# Shaping a minibinder against an archaeal DUF2769 protein

Picture a surface made of helices and loops, with neighbouring aromatic side chains, a generous scattering of lysines and arginines, and a tail that ends in leucine. This is the patch that our 86-residue minibinder covers, using two helices, on a DUF2769 domain-containing protein from Archaea. Every structure and binding effect we discuss is computed, not measured.

Here is the target: MKSIQDLNRLSPEKRKEAIADMRSKCACPSCPTYTECAAERKETTFCFYGKSLDCINREISCKCPKCPVHEEYGFRKKYYCTKGGESTAPKRL

And here is the starting binder: SEAEIRRRADEVNRRSLEANQMRGNYIYLYDRIAEQAEATGSQRRAAALRAMLAEIQRRIERLNTEIDALDRIFQRLRRMHRRLNQ

Predicted structure:
């Protein structure tokens, strides 16, 4: 199982291949919640980058739980595009 | 007290959410600008874009430091909370 925790701290050169792999597998472009605005700006991989800047404002349905990236990284959230990336999940005492 | 530990944990979670989202935004911006720097045929534009990348990377590094500090505070709160339940 892959881990996201070190990606945020890798140098740009070292993270490049992992991010390219995630972008190639991302299911968001085929998701009903995804918009033409997001496509024009090439926004994807919201699970890593975080929520859409201003292109996705409604939650219709979510394909993230069945996305290869979601499975490979053991992610637990959905609707990253509107709610924020996996790293923004609150910690529990 | 239990209530105070939970109040502080909520505050740390709020700050961590904000910092993590901001870091993600900067990494996204970094990657977008890096693509532009690779695609341009202009040496002057590429140099300007690389200067922007260096600044963004410094901001990411400061956010990593802040997030690490918040994580340490949360772990202390976890230990305090665990002791109350013994």
């Amino acid at each position: 199982m892959k881990s996201i925790q070190d990606l945020n701290r890798l140098s740009p050169e070292k993270r490049k291949e992992a991010i390219a792999d995630m972008r190639s597998k991302c299911a968001c472009p085929s998701c009903p919640t995804y918009t033409e605005c997001a496509a024009e700006r090439k926004e994807t991989t919201f699970c890593f980058y975080g929520k859409s800047l201003d292109c996705i404002n409604r939650e219709i349905s979510c394909k993230c739980p069945k996305c290869p990236v979601h499975e490979e990284y053991g992610f637990r959230k959905k609707y990253y595009c509107t709610k924020g990336g996996e790293s923004t999940a609150p910690k529990r005492l | 007290s239990e209530a105070e530990i939970r109040r502080r944990a909520d505050e740390v979670n709020r700050r961590s959410l904000e910092a993590n989202q901001m870091r993600g935004n900067y990494i996204y911006l970094y990657d977008r600008i890096a693509e532009q720097a690779e695609a341009t045929g202009s040496q002057r534009r590429a140099a300007a874009l690389r200067a922007m990348l260096a600044e963004i990377q410094r901001r990411i590094e400061r956010l990593n430091t802040e997030i690490d500090a918040l994580d340490r505070i949360f772990q202390r709160l976890r230990r305090m909370h665990r002791r109350l339940n013994q």

Each trial makes a swap in the best design so far and is judged against that design.

## Trial 1: N64S

We begin in the second helix with N64S, and predicted binding is about the same. The binder's Asn64 rests against the target's Arg9, whereas the shorter serine only grazes that arginine and its neighbour Asn8. The closer contact apparently adds little. We keep the starting design.

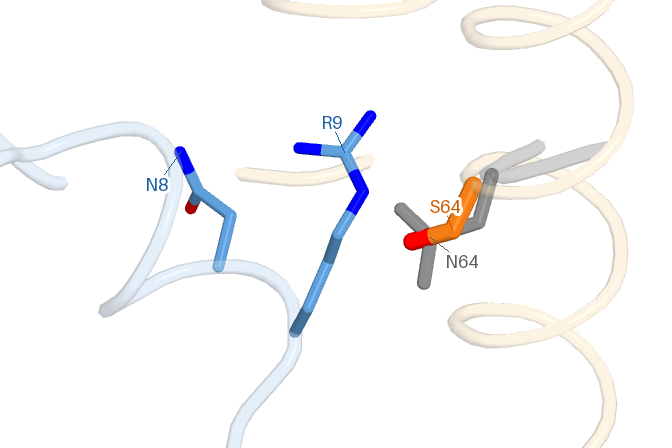
N64S beside the target's Asn8 and Arg9, with the old side chain in gray, the new one in orange and target residues in blue. Throughout, dashed lines are the polar contacts of just the one model drawn; only those that persist from model to model count as bonds in the text.

## Trial 2: Y28F

Y28F, in the first helix, is expected to enhance affinity. The binder's Tyr28 lies against the target's Tyr49 and hydrogen-bonds to the target backbone at Arg41. Phenylalanine gives up that bond, stays on Tyr49 and also settles against the target's Lys42 and Glu43. Perhaps a ring without a hydroxyl fits more easily along the carbon portions of those side chains. We carry Phe28 forward.

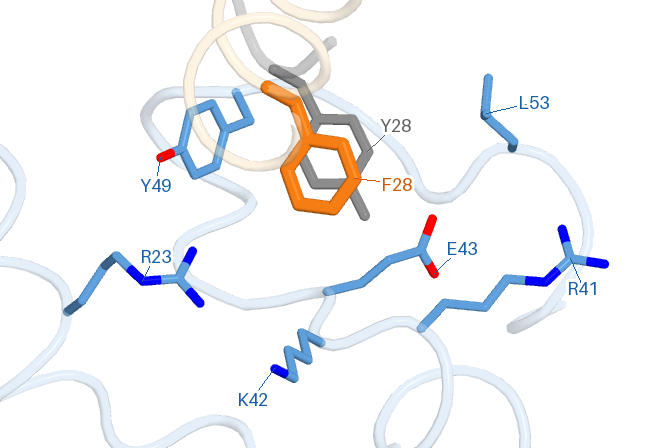
Y28F among the target's Arg41, Lys42, Glu43 and Tyr49.

## Trial 3: F28Q

With F28Q at the same position, predicted binding is weaker. Glutamine still reaches the target's Tyr49 but loses Lys42 and Glu43. Together with the tyrosine result, this suggests that the spot prefers a broad, nonpolar face to a polar tip. Phe28 stays.

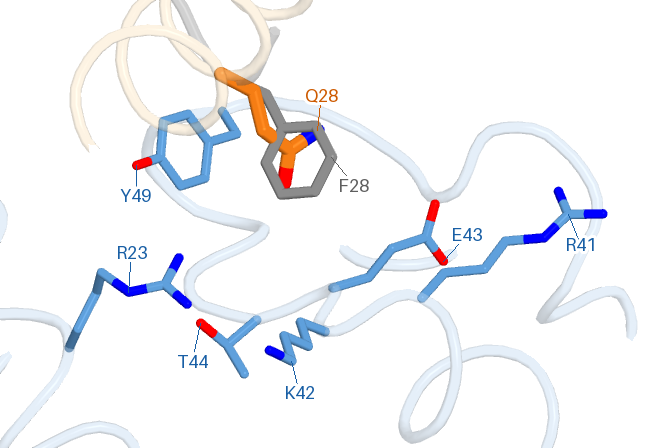
F28Q with the target's Lys42, Glu43, Thr44 and Tyr49.

## Trial 4: D71R

D71R reverses a charge in the second helix and leaves expected affinity essentially unchanged. The binder's Asp71 forms a salt bridge with the target's Lys91. Arginine loses it and brings a positive charge near the target's Arg9. That sounds costly, and the contacts don't explain why it is tolerated. We retain Asp71.

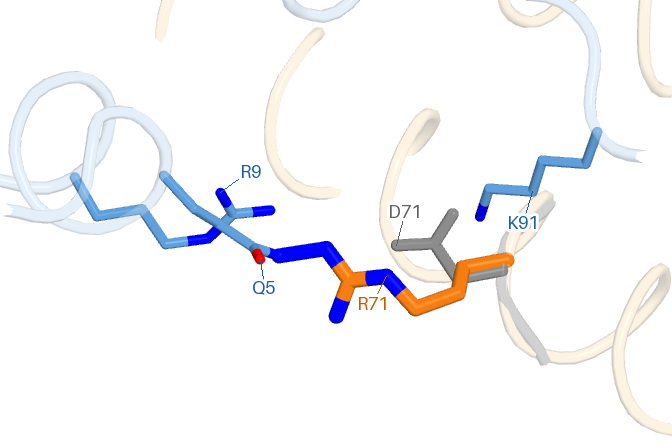
D71R alongside the target's Gln5, Arg9 and Lys91.

## Trial 5: I67R

One helical turn away, I67R is predicted to diminish binding sharply. The binder's Ile67 only brushes the target's Arg9, and the new arginine finds no lasting partner. Contacts shift elsewhere too: binder Asn20 slips off target Ser87, and binder Gln57 loses a hydrogen bond to target Arg15. The isoleucine may help seat the helices in a way that a charged residue cannot, and we keep it.

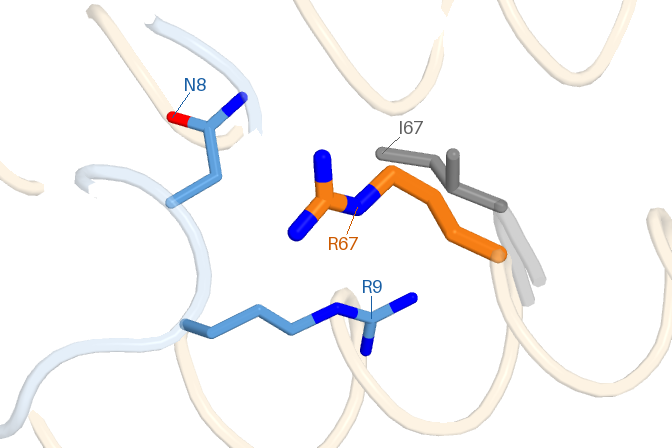
I67R near the target's Asn8 and Arg9.

## Trial 6: R23M

R23M, in the first helix, makes no clear difference to predicted binding. The binder's Arg23 leans on the target's Asn8, close to the like charge of the target's Arg9. Methionine preserves the contact and removes the charge, so any repulsion there seems minor. Arg23 remains.

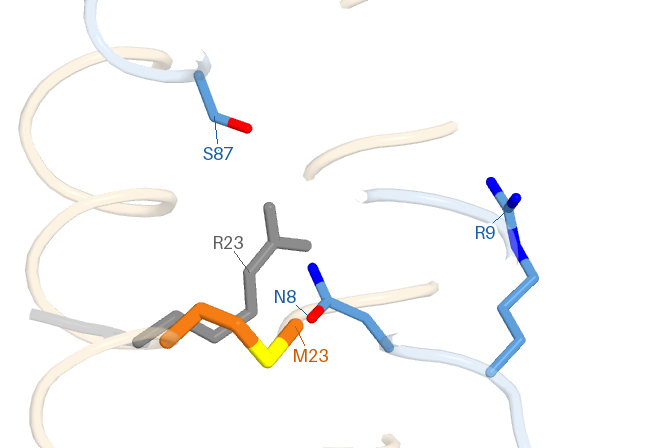
R23M with the target's Asn8, Arg9 and Ser87.

## Trial 7: L17Y

L17Y, also in the first helix, is predicted to boost binding. The binder's Leu17 hardly reaches the target's Thr88. Tyrosine lies against both Thr88 and Lys83 of the target and hydrogen-bonds to the Lys83 backbone. Nearby, binder Asn20 gains a hydrogen bond to the backbone of target Ser87.

Loops often leave backbone groups free for bonding, and a long aromatic side chain with a polar tip seems well suited to reach this one. Tyr17 joins Phe28 in the best design so far.

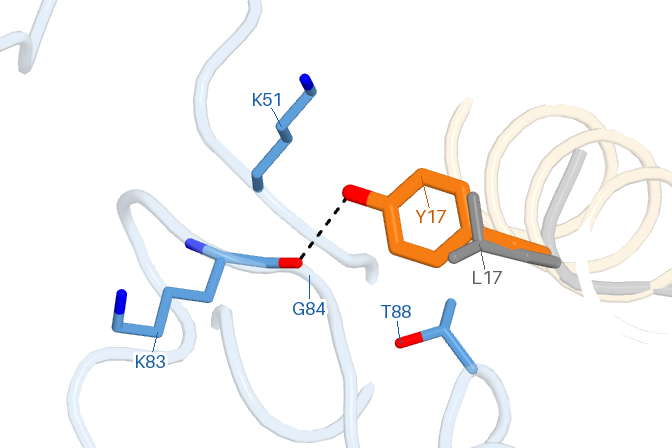
L17Y beside the target's Lys51, Lys83, Gly84 and Thr88.

## Trial 8: L29M

After L29M, predicted binding holds steady. Neither leucine nor methionine at this first-helix position makes sustained contact with the target, which probably explains the indifference. We leave Leu29 in place.

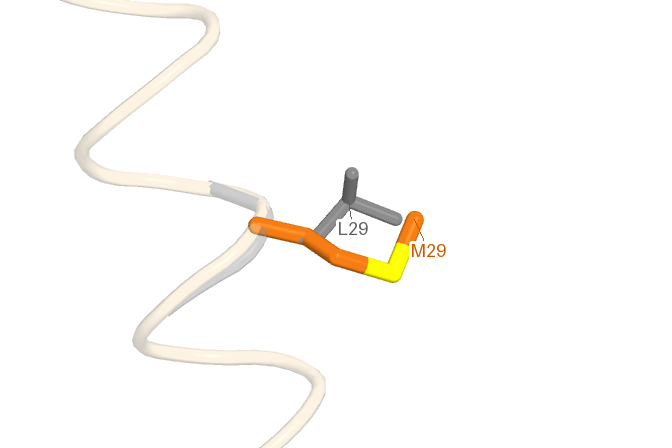
L29M on the binder, with no target residue close enough to draw.

## Trial 9: G24F

The design carrying G24F is predicted to bind far worse. The binder's Gly24, in the first helix, just skims the target's Tyr49. With phenylalanine, the complex can't be modelled reliably, so we have no new contacts to read. A likely explanation is crowding: glycine lets the helix approach closely, and a bulky ring has nowhere to go. We keep Gly24.

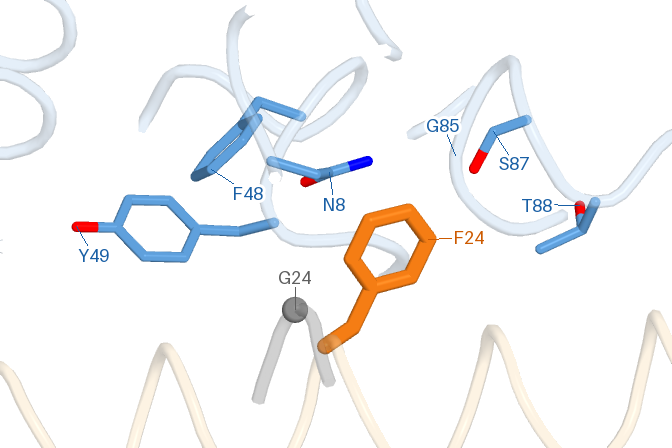
G24F with the target's Asn8, Phe48, Tyr49, Ser87 and Thr88.

## Trial 10: I5L

Near the start of the first helix, I5L has little effect on expected affinity. The binder's Ile5 sits against the target's terminal Leu93. Leucine makes only glancing contact, and binder Arg6 loses its hold on Leu93 as well. This edge of the interface appears forgiving. Ile5 stays.

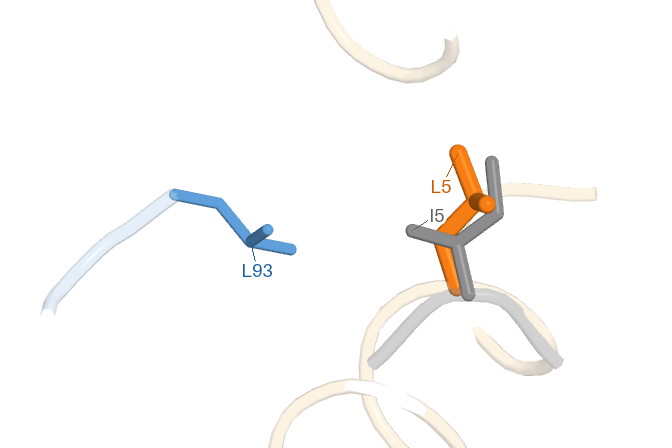
I5L next to the target's Leu93.

## Trial 11: I27F

With I27F, predicted binding is stronger. The binder's Ile27, in the first helix, already nestles against the target's Arg15, Phe48 and Tyr49. Phenylalanine keeps them all and extends to the target's Asn8. The larger ring plausibly fills this aromatic-lined space more completely, and ring faces generally pair well with arginine. We carry Phe27 forward with Tyr17 and Phe28.

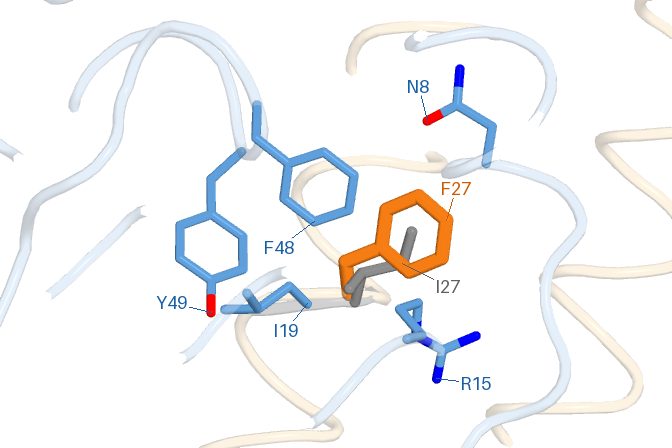
I27F among the target's Asn8, Arg15, Ile19, Phe48 and Tyr49.

## Trial 12: F74I

F74I, in the second helix, gives a design predicted to bind about as well. The binder's Phe74 spreads across the target's Lys91, Arg92 and Leu93, while isoleucine meets only Lys91. The wider coverage of the tail seems dispensable, but with nothing gained we keep Phe74.

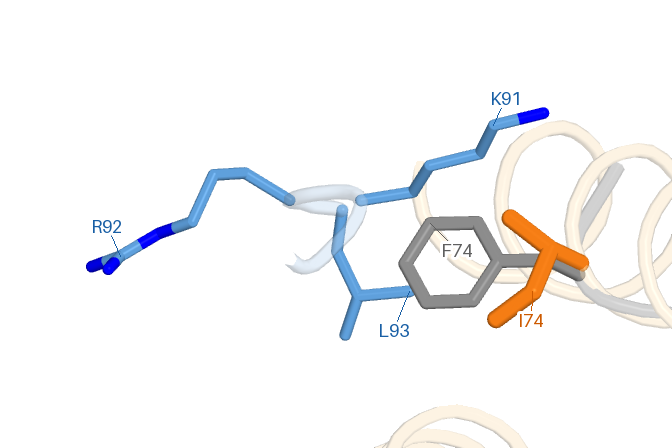
F74I alongside the target's Lys91, Arg92 and Leu93.

## Trial 13: A9R

A9R is expected neither to enhance nor to reduce affinity appreciably. At this position in the binder's first helix, alanine and arginine both touch the target's Leu93, though the swap costs binder Arg78 its contact with that leucine. There appears to be room for a long side chain, but no net reward. Ala9 remains.

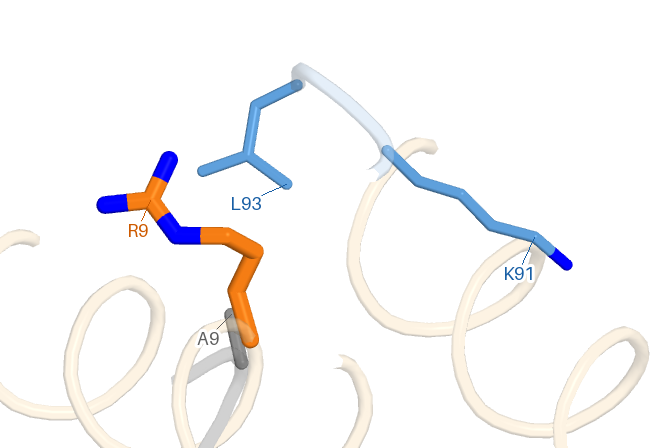
The binder swap A9R near the target's Lys91 and Leu93.

## Trial 14: I5L

I5L returns, now in the design containing Phe27, and predicted binding again hardly moves. As before, leucine loosens the contact that isoleucine makes with the target's Leu93, suggesting that a snug fit here matters little. We stay with Ile5.

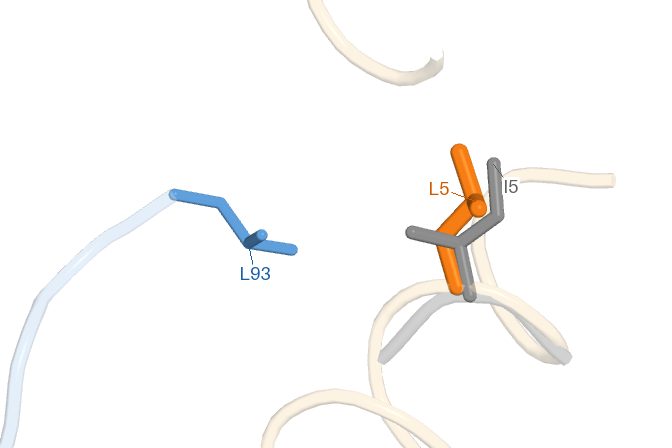
I5L shown with the target's Leu93.

## Trial 15: R32Y

Expected affinity stays level with R32Y. The binder's Arg32, in the first helix, only just reaches the target's Lys42, and tyrosine makes no persistent contact. An aromatic ring presumably needs a surface to lie on before it can help. Arg32 is retained.

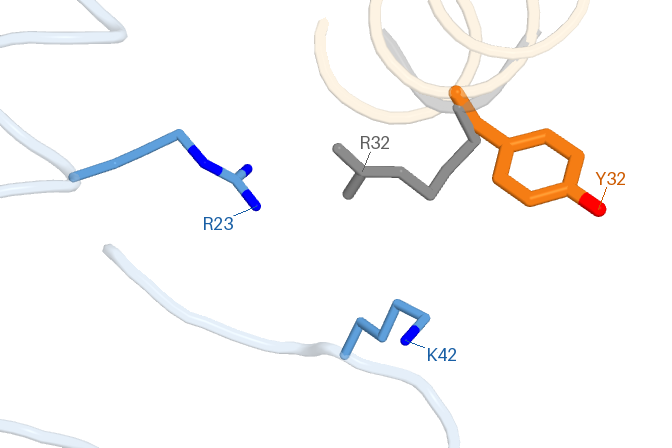
R32Y with the target's Arg23 and Lys42.

## Trial 16: I67D

I67D, in the second helix, is expected to reduce affinity. Aspartate turns isoleucine's faint contact with the target's Arg9 into a salt bridge, yet elsewhere binder Asp31 stops resting against target Tyr49. Both charges have now fared worse here, the positive one much more so. That points to a supporting role for the nonpolar isoleucine, which we keep.

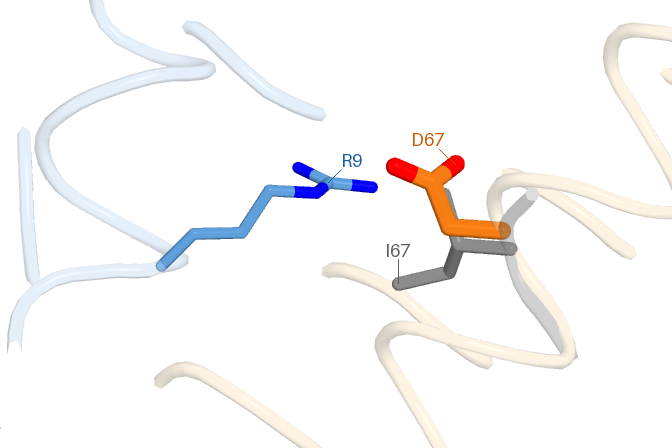
I67D beside the target's Arg9.

## Trial 17: R23Q

With R23Q, the design is predicted to bind worse. The binder's Arg23 lies against the target's Asn8, and glutamine scarcely touches it. Recall that methionine keeps this contact and is tolerated in an earlier design. What seems to count is enough nonpolar length to cover Asn8, with or without a charge. Arg23 stays.

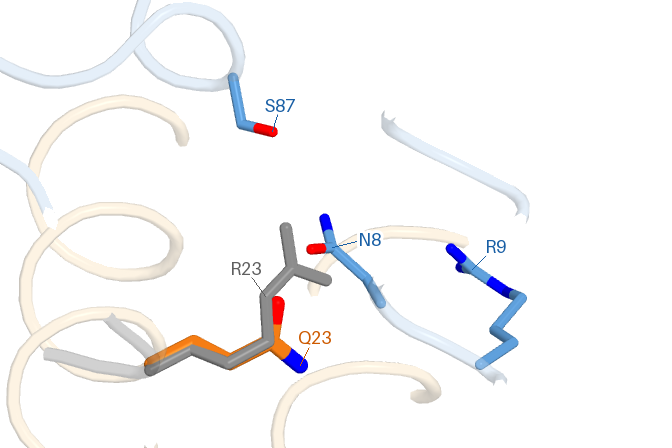
R23Q near the target's Asn8, Arg9 and Ser87.

## Trial 18: R15I

R15I leaves predicted binding much as it is. The binder's own Arg15, in the first helix, has no stable contact with the target, and neither does isoleucine, so the interface probably feels little of the change. We don't adopt it.

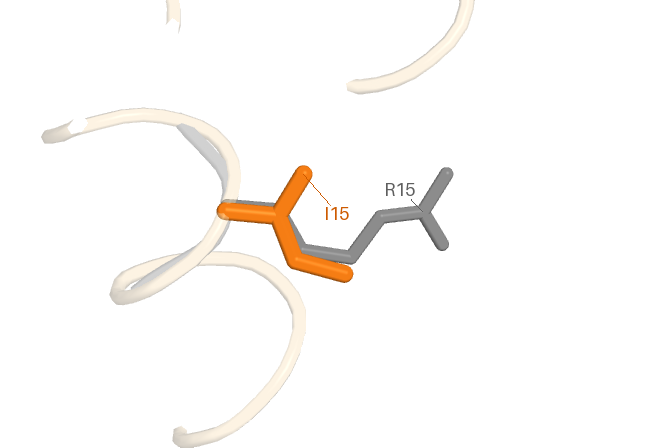
The binder swap R15I, with no target residue near enough to draw.

## Trial 19: D71F

D71F brings no real change in expected affinity. The salt bridge from binder Asp71 to target Lys91 gives way to a ring resting on that same lysine. Negative, positive and aromatic side chains all fare similarly, which suggests a permissive position. We keep Asp71.

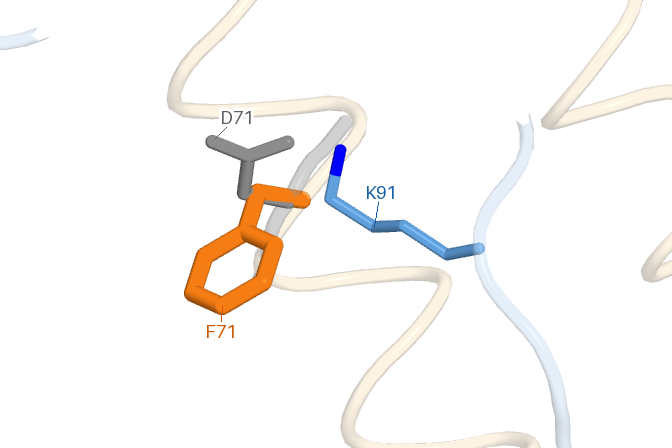
D71F next to the target's Lys91.

## The final design: L17Y + I27F + Y28F

The best design overall carries L17Y + I27F + Y28F, all in the first helix. It is predicted to bind far better than the starting binder, and its interface is modelled with confidence.

Here is its sequence: SEAEIRRRADEVNRRSYEANQMRGNYFFLYDRIAEQAEATGSQRRAAALRAMLAEIQRRIERLNTEIDALDRIFQRLRRMHRRLNQ

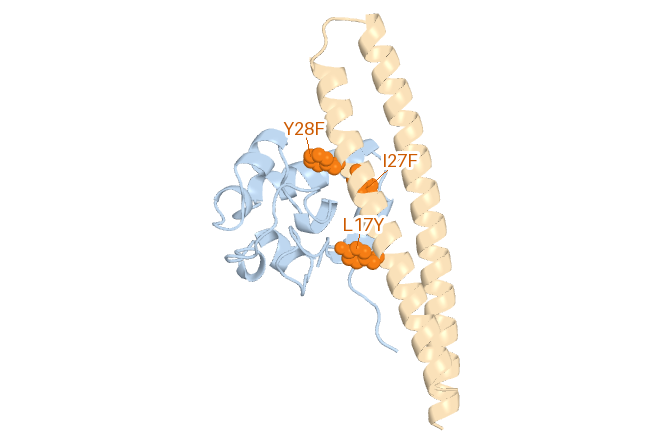
The whole final complex, with the target in pale blue, the binder in pale orange and the side chains from L17Y + I27F + Y28F as orange spheres.

## What this target wants from a binder

The predictions favor aromatic side chains where the first helix has both room and a surface to meet. That means phenylalanine at binder position 27 against the target's Asn8, Arg15, Phe48 and Tyr49, phenylalanine at 28 against the target's Lys42, Glu43 and Tyr49, and tyrosine at 17 reaching the target's Thr88 and Lys83 backbone. At binder position 23, they favor a long side chain, arginine or methionine, that stays on the target's Asn8.

They also favor keeping the binder's Gly24 and Ile67, however slight their direct contacts look. The things to avoid are a bulky ring at 24, either charge at 67, and glutamine at 23 or 28. Binder positions 5, 9, 71 and 74, around the target's tail, tolerate the swaps tried without benefiting from them. For all the positive charge on this surface, the predicted gains come from well-placed rings, with no new salt bridge needed.